The target was a PqqD family protein from Thermomonas sp.

Target sequence: MEHRRLRRSPDALATQVDGDIMMLVLSTGMYHSLSGVAARIWEVLETPSTLDEISARIAEEYGVSLEQCRMDTQAFLADLSRAGLVDDFA

Starting nanobody, numbered sequentially along its chain: QVQLVEYGGGSVQAGGYLRLSCVASGSTSPISFMGWYRQAPGKERELVASIRRFDFKYYADSVKGRFTISRDNAKNTVYLQMNSLKPEDTAVYYCAAKLESDESRLYWGQGTQVTVSS

Here is the predicted structure of the unmutated complex.
Amino acid sequence: MEHRRLRRSPDALATQVDGDIMMLVLSTGMYHSLSGVAARIWEVLETPSTLDEISARIAEEYGVSLEQCRMDTQAFLADLSRAGLVDDFA
Amino acid sequence: QVQLVEYGGGSVQAGGYLRLSCVASGSTSPISFMGWYRQAPGKERELVASIRRFDFKYYADSVKGRFTISRDNAKNTVYLQMNSLKPEDTAVYYCAAKLESDESRLYWGQGTQVTVSS
């Protein structure tokens, strides 16, 4: 995952509602919602990005240690991948 | 190991609202998942909404736009705000959680009755 460049899945439709991002995965019909840090990570993924790039931006923006941020971000991106919301940028 | 207790169930008329809360205590490991399930008479228990790290949320199609899951980590509490309630939402609502130490096991609360009359 460290060197993989991740992107928003084309299978995911997203729209903003009152500061939250509401999302639908077309192939599964499942609905998801992101807010706070999660929504910010989704915004960063407007541009395909690596774990390290995402983690560095989030750690700086939120004033937290890069090590802890990277661990939490990695777990979160894995959750997004399992939900079909992100995939590899080819 | 974690104990879960639900609050906030009750009876309301269609179009009304309720807020459920689930308090977690005695957790032996960080909680990786908290969710609300419901079971109507004669039906299987279904996942209604869930929340994971970074407040990554899931909603069943039948409740999207009407229900909102949230949590307060300082109180170890998860909430389900239920708006625009319909008779079809009548069920026993259960809080459930998984621990990071063993995500194969789901812990359950006792359940709270929600009844929506027309």

Every structure and outcome here is a computed prediction, and none has been tested in the lab.

The first trial made the substitutions D55T+F56Y in the binder's CDR2. D55 had only grazed the target's S33 and S35, while F56 sat among the target's H32, L34, F76, D79, L80, A83 and L85. The modelled interface deteriorated sharply, and the nanobody could no longer be placed with confidence. A new hydroxyl in such hydrophobic surroundings was a plausible cause, but this trial could not separate the two changes. The starting design remained the parent, the best design so far and the basis for the next trial.

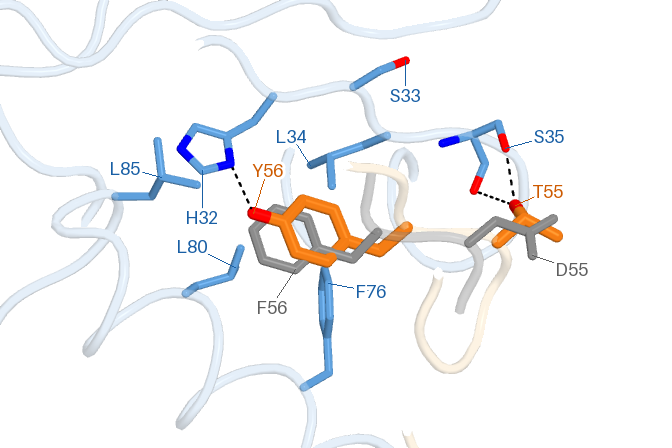
D55T+F56Y near the target's S33, L34, S35 and F76, with old side chains in gray, new ones in orange and target residues in blue. Here and below, any dashes link polar atoms that lie close in one sampled model; a bond that most other predictions lack is treated as absent in the text.

Next came K57R, also in CDR2. The lysine lay against the target's S33 and made backbone hydrogen bonds with H32 and S33. The modelled interface improved, and K57R was carried forward. Arginine preserved those contacts and added a hydrogen bond to the target's S35, probably because its guanidinium group reaches farther and offers more donors while keeping the positive charge.

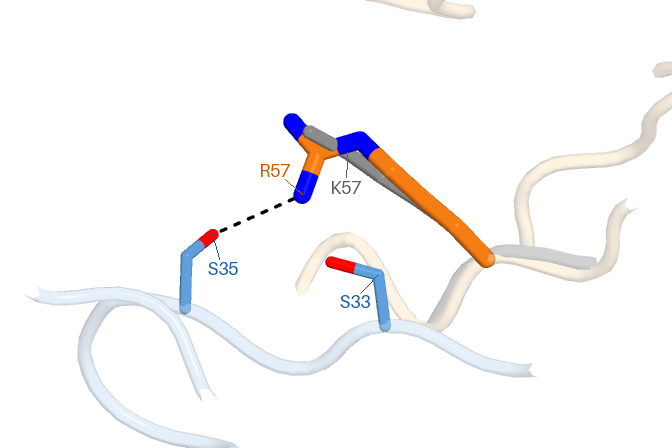
K57R beside the target's S33 and S35.

The third trial changed two CDR2 neighbors with R53H+F54L. In the parent, R53 rested on the target's A75, and F54 spread across the helical residues V37, A38, I41, D72 and F76. The result was a large improvement in the modelled interface, and both substitutions joined the parent. H53 packed against the target's A75 and F76 and formed hydrogen bonds with D79, including through the backbone. L54 retained only the contact with F76. The new polar contacts looked the likelier source of the gain, although neither substitution was made alone here.

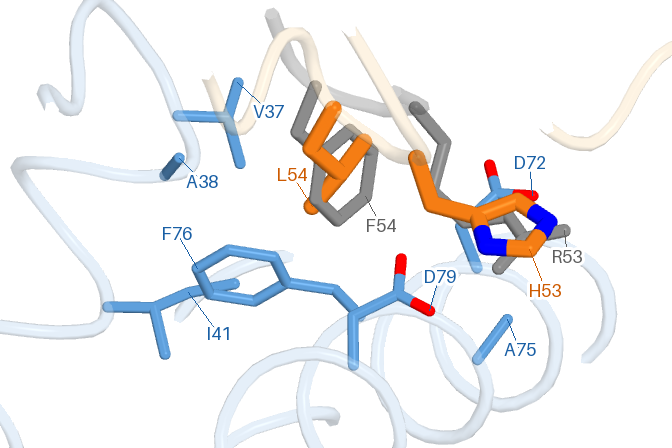
R53H+F54L with the target's V37, A38, I41, D72, A75, F76 and D79.

L54D+Y59H replaced the leucine lying on the target's F76 and the CDR2 tyrosine whose backbone paired with that of the target's Y31. The modelled interface deteriorated badly, leaving no reliable pose to inspect. Aspartate is costly to strip of water, and at position 54 it would have faced a mostly nonpolar patch bordered by the target's acidic D72. That may explain the loss, but the histidine could also have contributed.

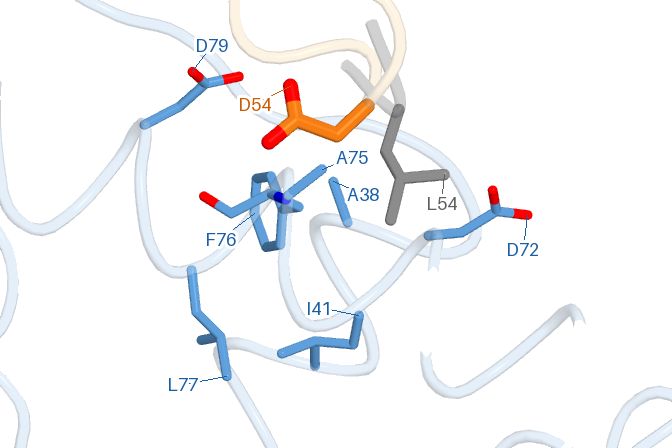
L54D laid onto the parent's pose, near the target's A38, I41, D72 and F76.

In the fifth trial, D55F+Y59W put large aromatic groups at two positions. D55 had been in faint contact with the target's S33 and S35, and Y59 had its backbone bond to the target's Y31. A steep deterioration of the modelled interface followed, and the binder's position became uncertain. Either ring may have been too bulky for its site, though there were no dependable contacts to confirm this.

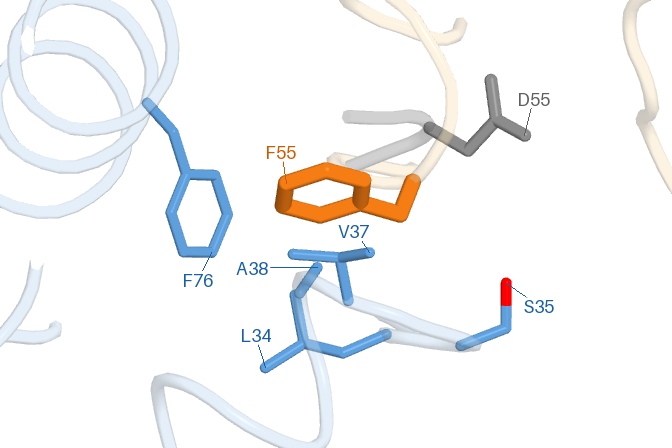
D55F laid onto the parent's pose, near the target's L34, S35, V37 and A38.

F56Y was then tried alone. The parent's phenylalanine still occupied the pocket lined by the target's L34, F76, L80, A83 and L85, with H32 and D79 alongside. The modelled interface deteriorated severely, and no convincing arrangement of the complex emerged. Tyrosine differs from phenylalanine only by a hydroxyl, so the pocket probably lacked either room for that group or a hydrogen bond partner for it. F56Y could therefore have accounted for the first trial's result, leaving the effect of D55T unknown.

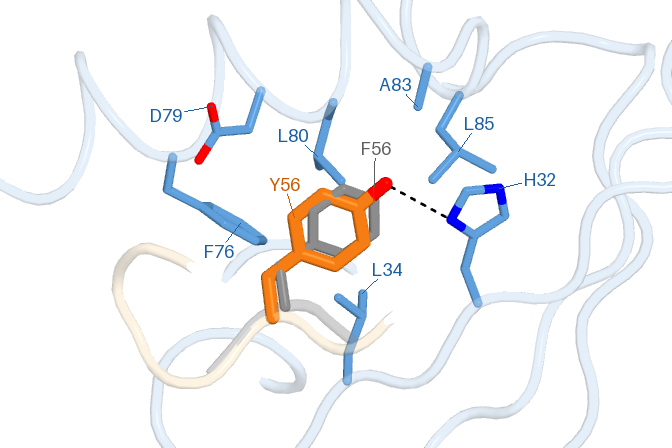
F56Y among the target's H32, L34, F76, D79, L80, A83 and L85.

The seventh trial, F56T+Y59K, exchanged the same pocket-filling ring for threonine and put lysine at the position that paired with the target's Y31 backbone. Again the modelled interface deteriorated greatly, with no trustworthy placement of the nanobody. A short, polar threonine would be expected to leave much of the pocket empty, although its effect could not be disentangled from the lysine's.

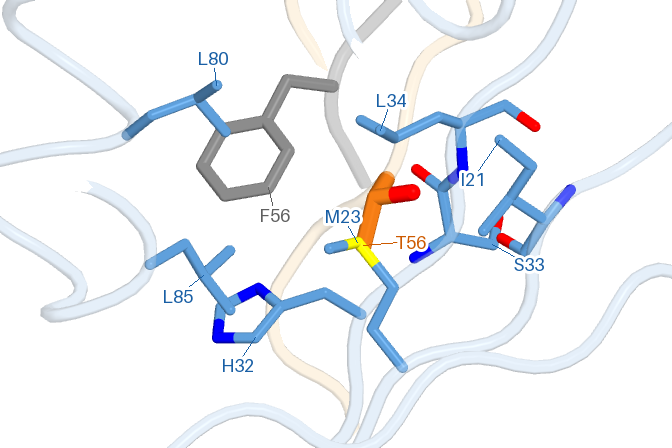
F56T laid onto the parent's pose, near the target's H32, L34, L80 and L85.

L54R+Y59I returned to the leucine touching the target's F76 and the tyrosine bonded to the target's Y31. This pair caused a major deterioration in the modelled interface, and the pose was too uncertain to read. Both charges had now fared poorly at position 54, which fitted a preference for nonpolar side chains. Each had come with a change at position 59, however, so that reading stayed tentative.

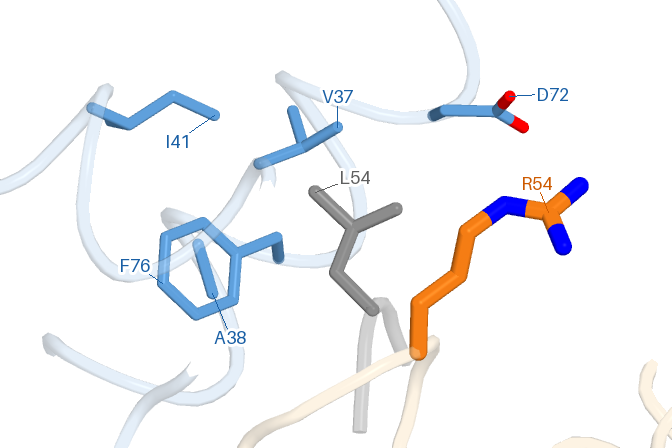
L54R laid onto the parent's pose, near the target's V37, A38, I41, D72 and F76.

With F56S, the ninth trial put serine in place of the ring that reached from the target's H32 and L34 across to F76, L80 and L85. The modelled interface deteriorated sharply. Serine touched only F76, and the binder's neighboring R57 lost its hydrogen bonds to the target's H32 and S35. New packing of H53 on the target's D79, and of L54 on the target's A38, did not compensate. Emptying the pocket seemed to unsettle the adjacent contacts as well.

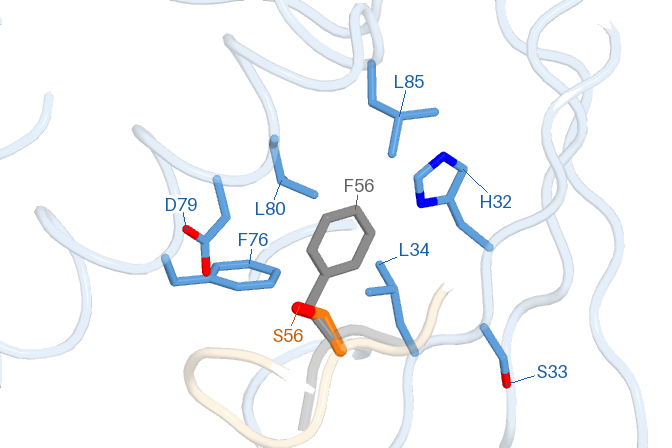
F56S with the target's H32, L34, F76, L80 and L85.

R57H replaced the arginine that made backbone hydrogen bonds with the target's H32 and S33 and also bonded to S35. The modelled interface suffered a large deterioration, and the prediction settled on no clear pose. Histidine is shorter, stiffer and usually neutral, so lost reach or lost charge could have been responsible.

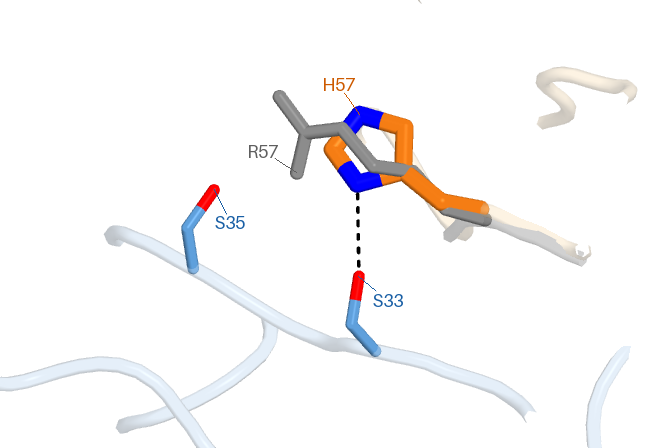
R57H beside the target's S33 and S35.

The eleventh trial, R57L, swapped the same arginine, with its bonds to the target's H32, S33 and S35, for a nonpolar residue. Here too the modelled interface deteriorated heavily. Leucine kept the backbone bonds and lay against S33, and the binder's H53 gained packing on the target's D79, but the S35 bond was gone. The original lysine had also lacked that bond, so the contacts may tell only part of the story. A long, positively charged side chain appeared to suit this position.

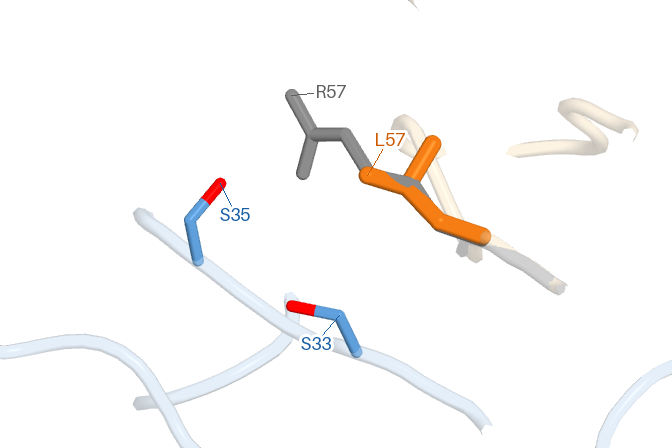
R57L beside the target's S33 and S35.

Y58R moved one step along CDR2, to a tyrosine that lay over M30 and H32 on a strand of the target. The modelled interface deteriorated, though less drastically than in the preceding trials. Arginine covered the same residues and the binder's H53 picked up packing on the target's D79, while R57 lost its backbone bond to the target's H32. A second positive charge next to R57 may have been unfavorable, but the contacts offered no clear explanation.

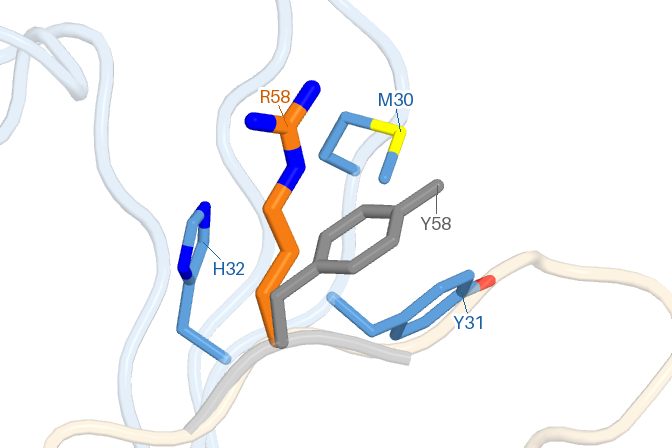
Y58R with the target's M30, Y31 and H32.

Y58S put a much smaller side chain in place of that tyrosine on the target's M30 and H32. The modelled interface improved, and this variant became the parent. Serine traded the packing for a hydrogen bond to H32. Elsewhere, the binder's H53 and L54 gained packing on the target's D79 and A38 respectively, and E103 in CDR3 formed a salt bridge with the target's R82. R57 gave up its bonds to the target's H32 and S35, so these were evidently dispensable in this setting. Removing the ring may have let the nanobody settle differently against the target's helices.

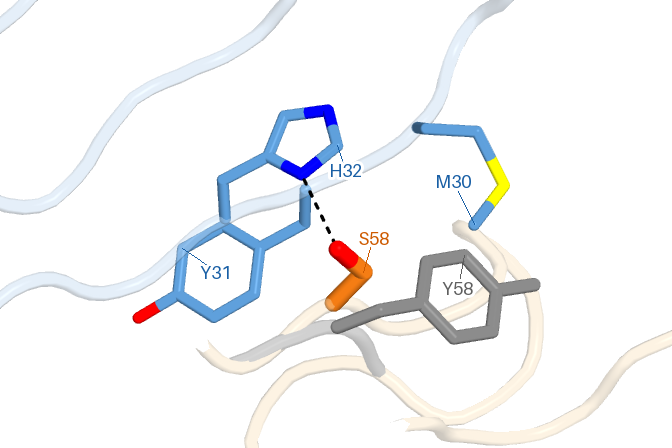
Y58S with the target's M30, Y31 and H32.

The fourteenth trial, S58F, replaced the new serine, hydrogen bonded to the target's H32, with phenylalanine. The modelled interface deteriorated by a wide margin. Packing on the target's M30 and H32 returned, as did R57's bonds to H32 and S35. Meanwhile, L54 left the target's A38, the E103 salt bridge broke, and the binder's R52 came close to the like-charged R82 of the target. The ring seemed to push the binder back toward its earlier seating, with charge repulsion as an added cost.

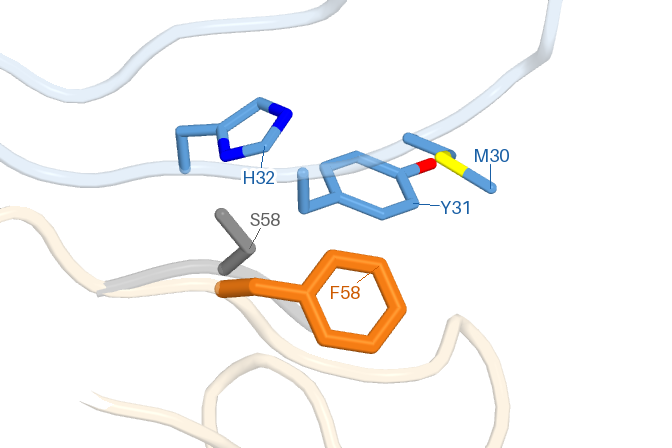
S58F with the target's M30, Y31 and H32.

S58I offered a branched aliphatic side chain in place of the same serine and its bond to the target's H32. The outcome was another large deterioration of the modelled interface. Isoleucine pressed against the target's M30 and H32, and the binder's framework residue L47 also met M30. This time the salt bridge survived, so its loss could not be the common cause. Across the variants at position 58, a small side chain able to hydrogen bond with H32 seemed more valuable than extra packing.

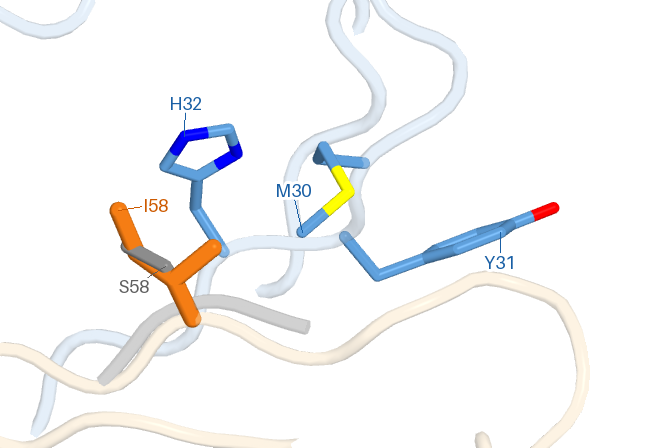
S58I with the target's M30, Y31 and H32.

Y59F removed the hydroxyl from the tyrosine whose backbone paired with the target's Y31. The modelled interface was essentially unchanged, and the parent kept Y59. Phenylalanine made the same backbone bond, suggesting that the hydroxyl added little. Whether the ring itself mattered remained open, since the more drastic changes here had all been paired with others.

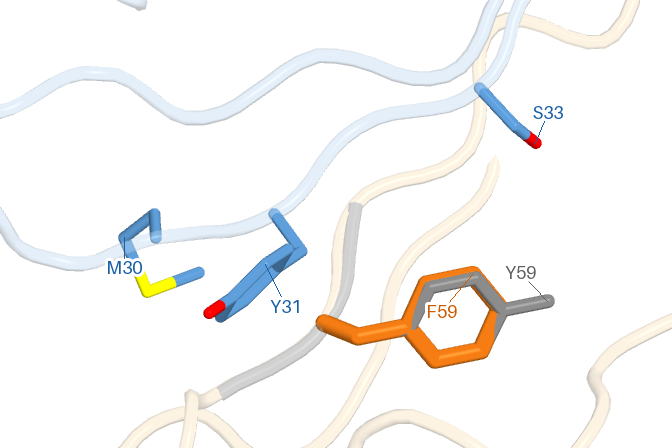
Y59F near the target's M30, Y31 and S33.

In the seventeenth trial, L54F restored the starting residue at a position where leucine now touched the target's A38 and F76. The modelled interface held about level, so L54 stayed. Phenylalanine reached the target's V37, I41, D72 and F76, but the broader contact brought no clear benefit. Either hydrophobic residue seemed adequate, which pointed to R53H as the main source of the third trial's gain, with the caveat that the parent had changed since then.

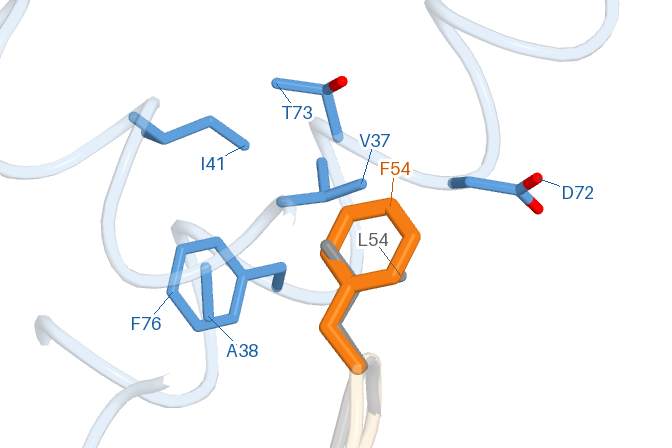
L54F with the target's V37, A38, I41, D72 and F76.

F56L placed leucine in the pocket where phenylalanine contacted the target's H32, L34, F76, D79, L80, A83 and L85. The modelled interface neither improved nor deteriorated appreciably, and the parent was retained. Leucine touched only L34, D79 and L80, yet that apparently sufficed. Set beside the tyrosine and serine results in an earlier parent, this suggested that the pocket needed nonpolar bulk more than an aromatic ring.

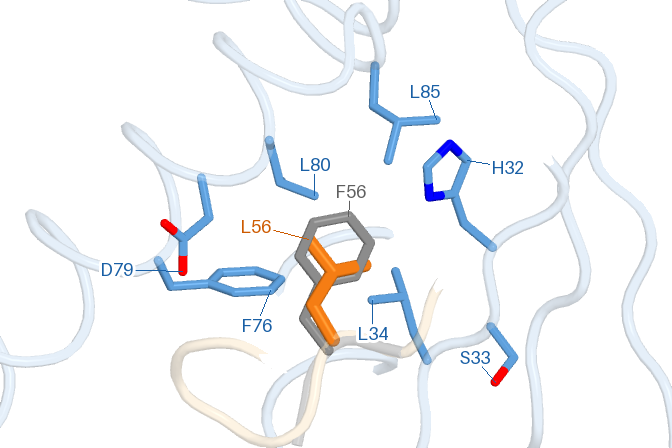
F56L among the target's H32, L34, F76, D79, L80 and L85.

The best design overall came from the thirteenth trial and carried R53H+F54L+K57R+Y58S. Its modelled interface was greatly improved over the starting design's and was predicted with confidence.

Final sequence: QVQLVEYGGGSVQAGGYLRLSCVASGSTSPISFMGWYRQAPGKERELVASIRHLDFRSYADSVKGRFTISRDNAKNTVYLQMNSLKPEDTAVYYCAAKLESDESRLYWGQGTQVTVSS

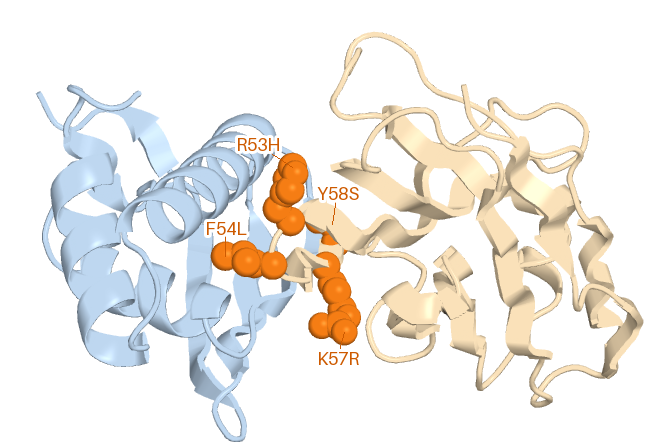
The whole final complex, with the target in pale blue, the binder in pale orange and the side chains that differ from the start as orange spheres.

For this target, the predictions favored a binder whose CDR2 paired backbone to backbone with the target's strand, at Y31 and S33, while setting side chains against the neighboring helices. Binder position 56 needed a sizable, fully nonpolar residue, phenylalanine or leucine, for the pocket around the target's L34 and L80. Position 54 accepted either of the same residues against the target's F76. Histidine at 53, hydrogen bonded to the target's D79, was probably beneficial. Arginine was the best residue tried at 57, and serine, bonded to the target's H32, was the best at 58. Position 59 worked through its backbone with either tyrosine or phenylalanine. Outside CDR2, the binder's E103 paired with the target's R82, and the framework's K64 rested on the target's Y31.

The predictions disfavored a hydroxyl or a small polar residue at binder position 56, histidine or leucine at 57, and bulky side chains at 58, even when they added packing. Charge at 54 and replacement of D55 also looked risky, although those changes were seen only alongside other substitutions.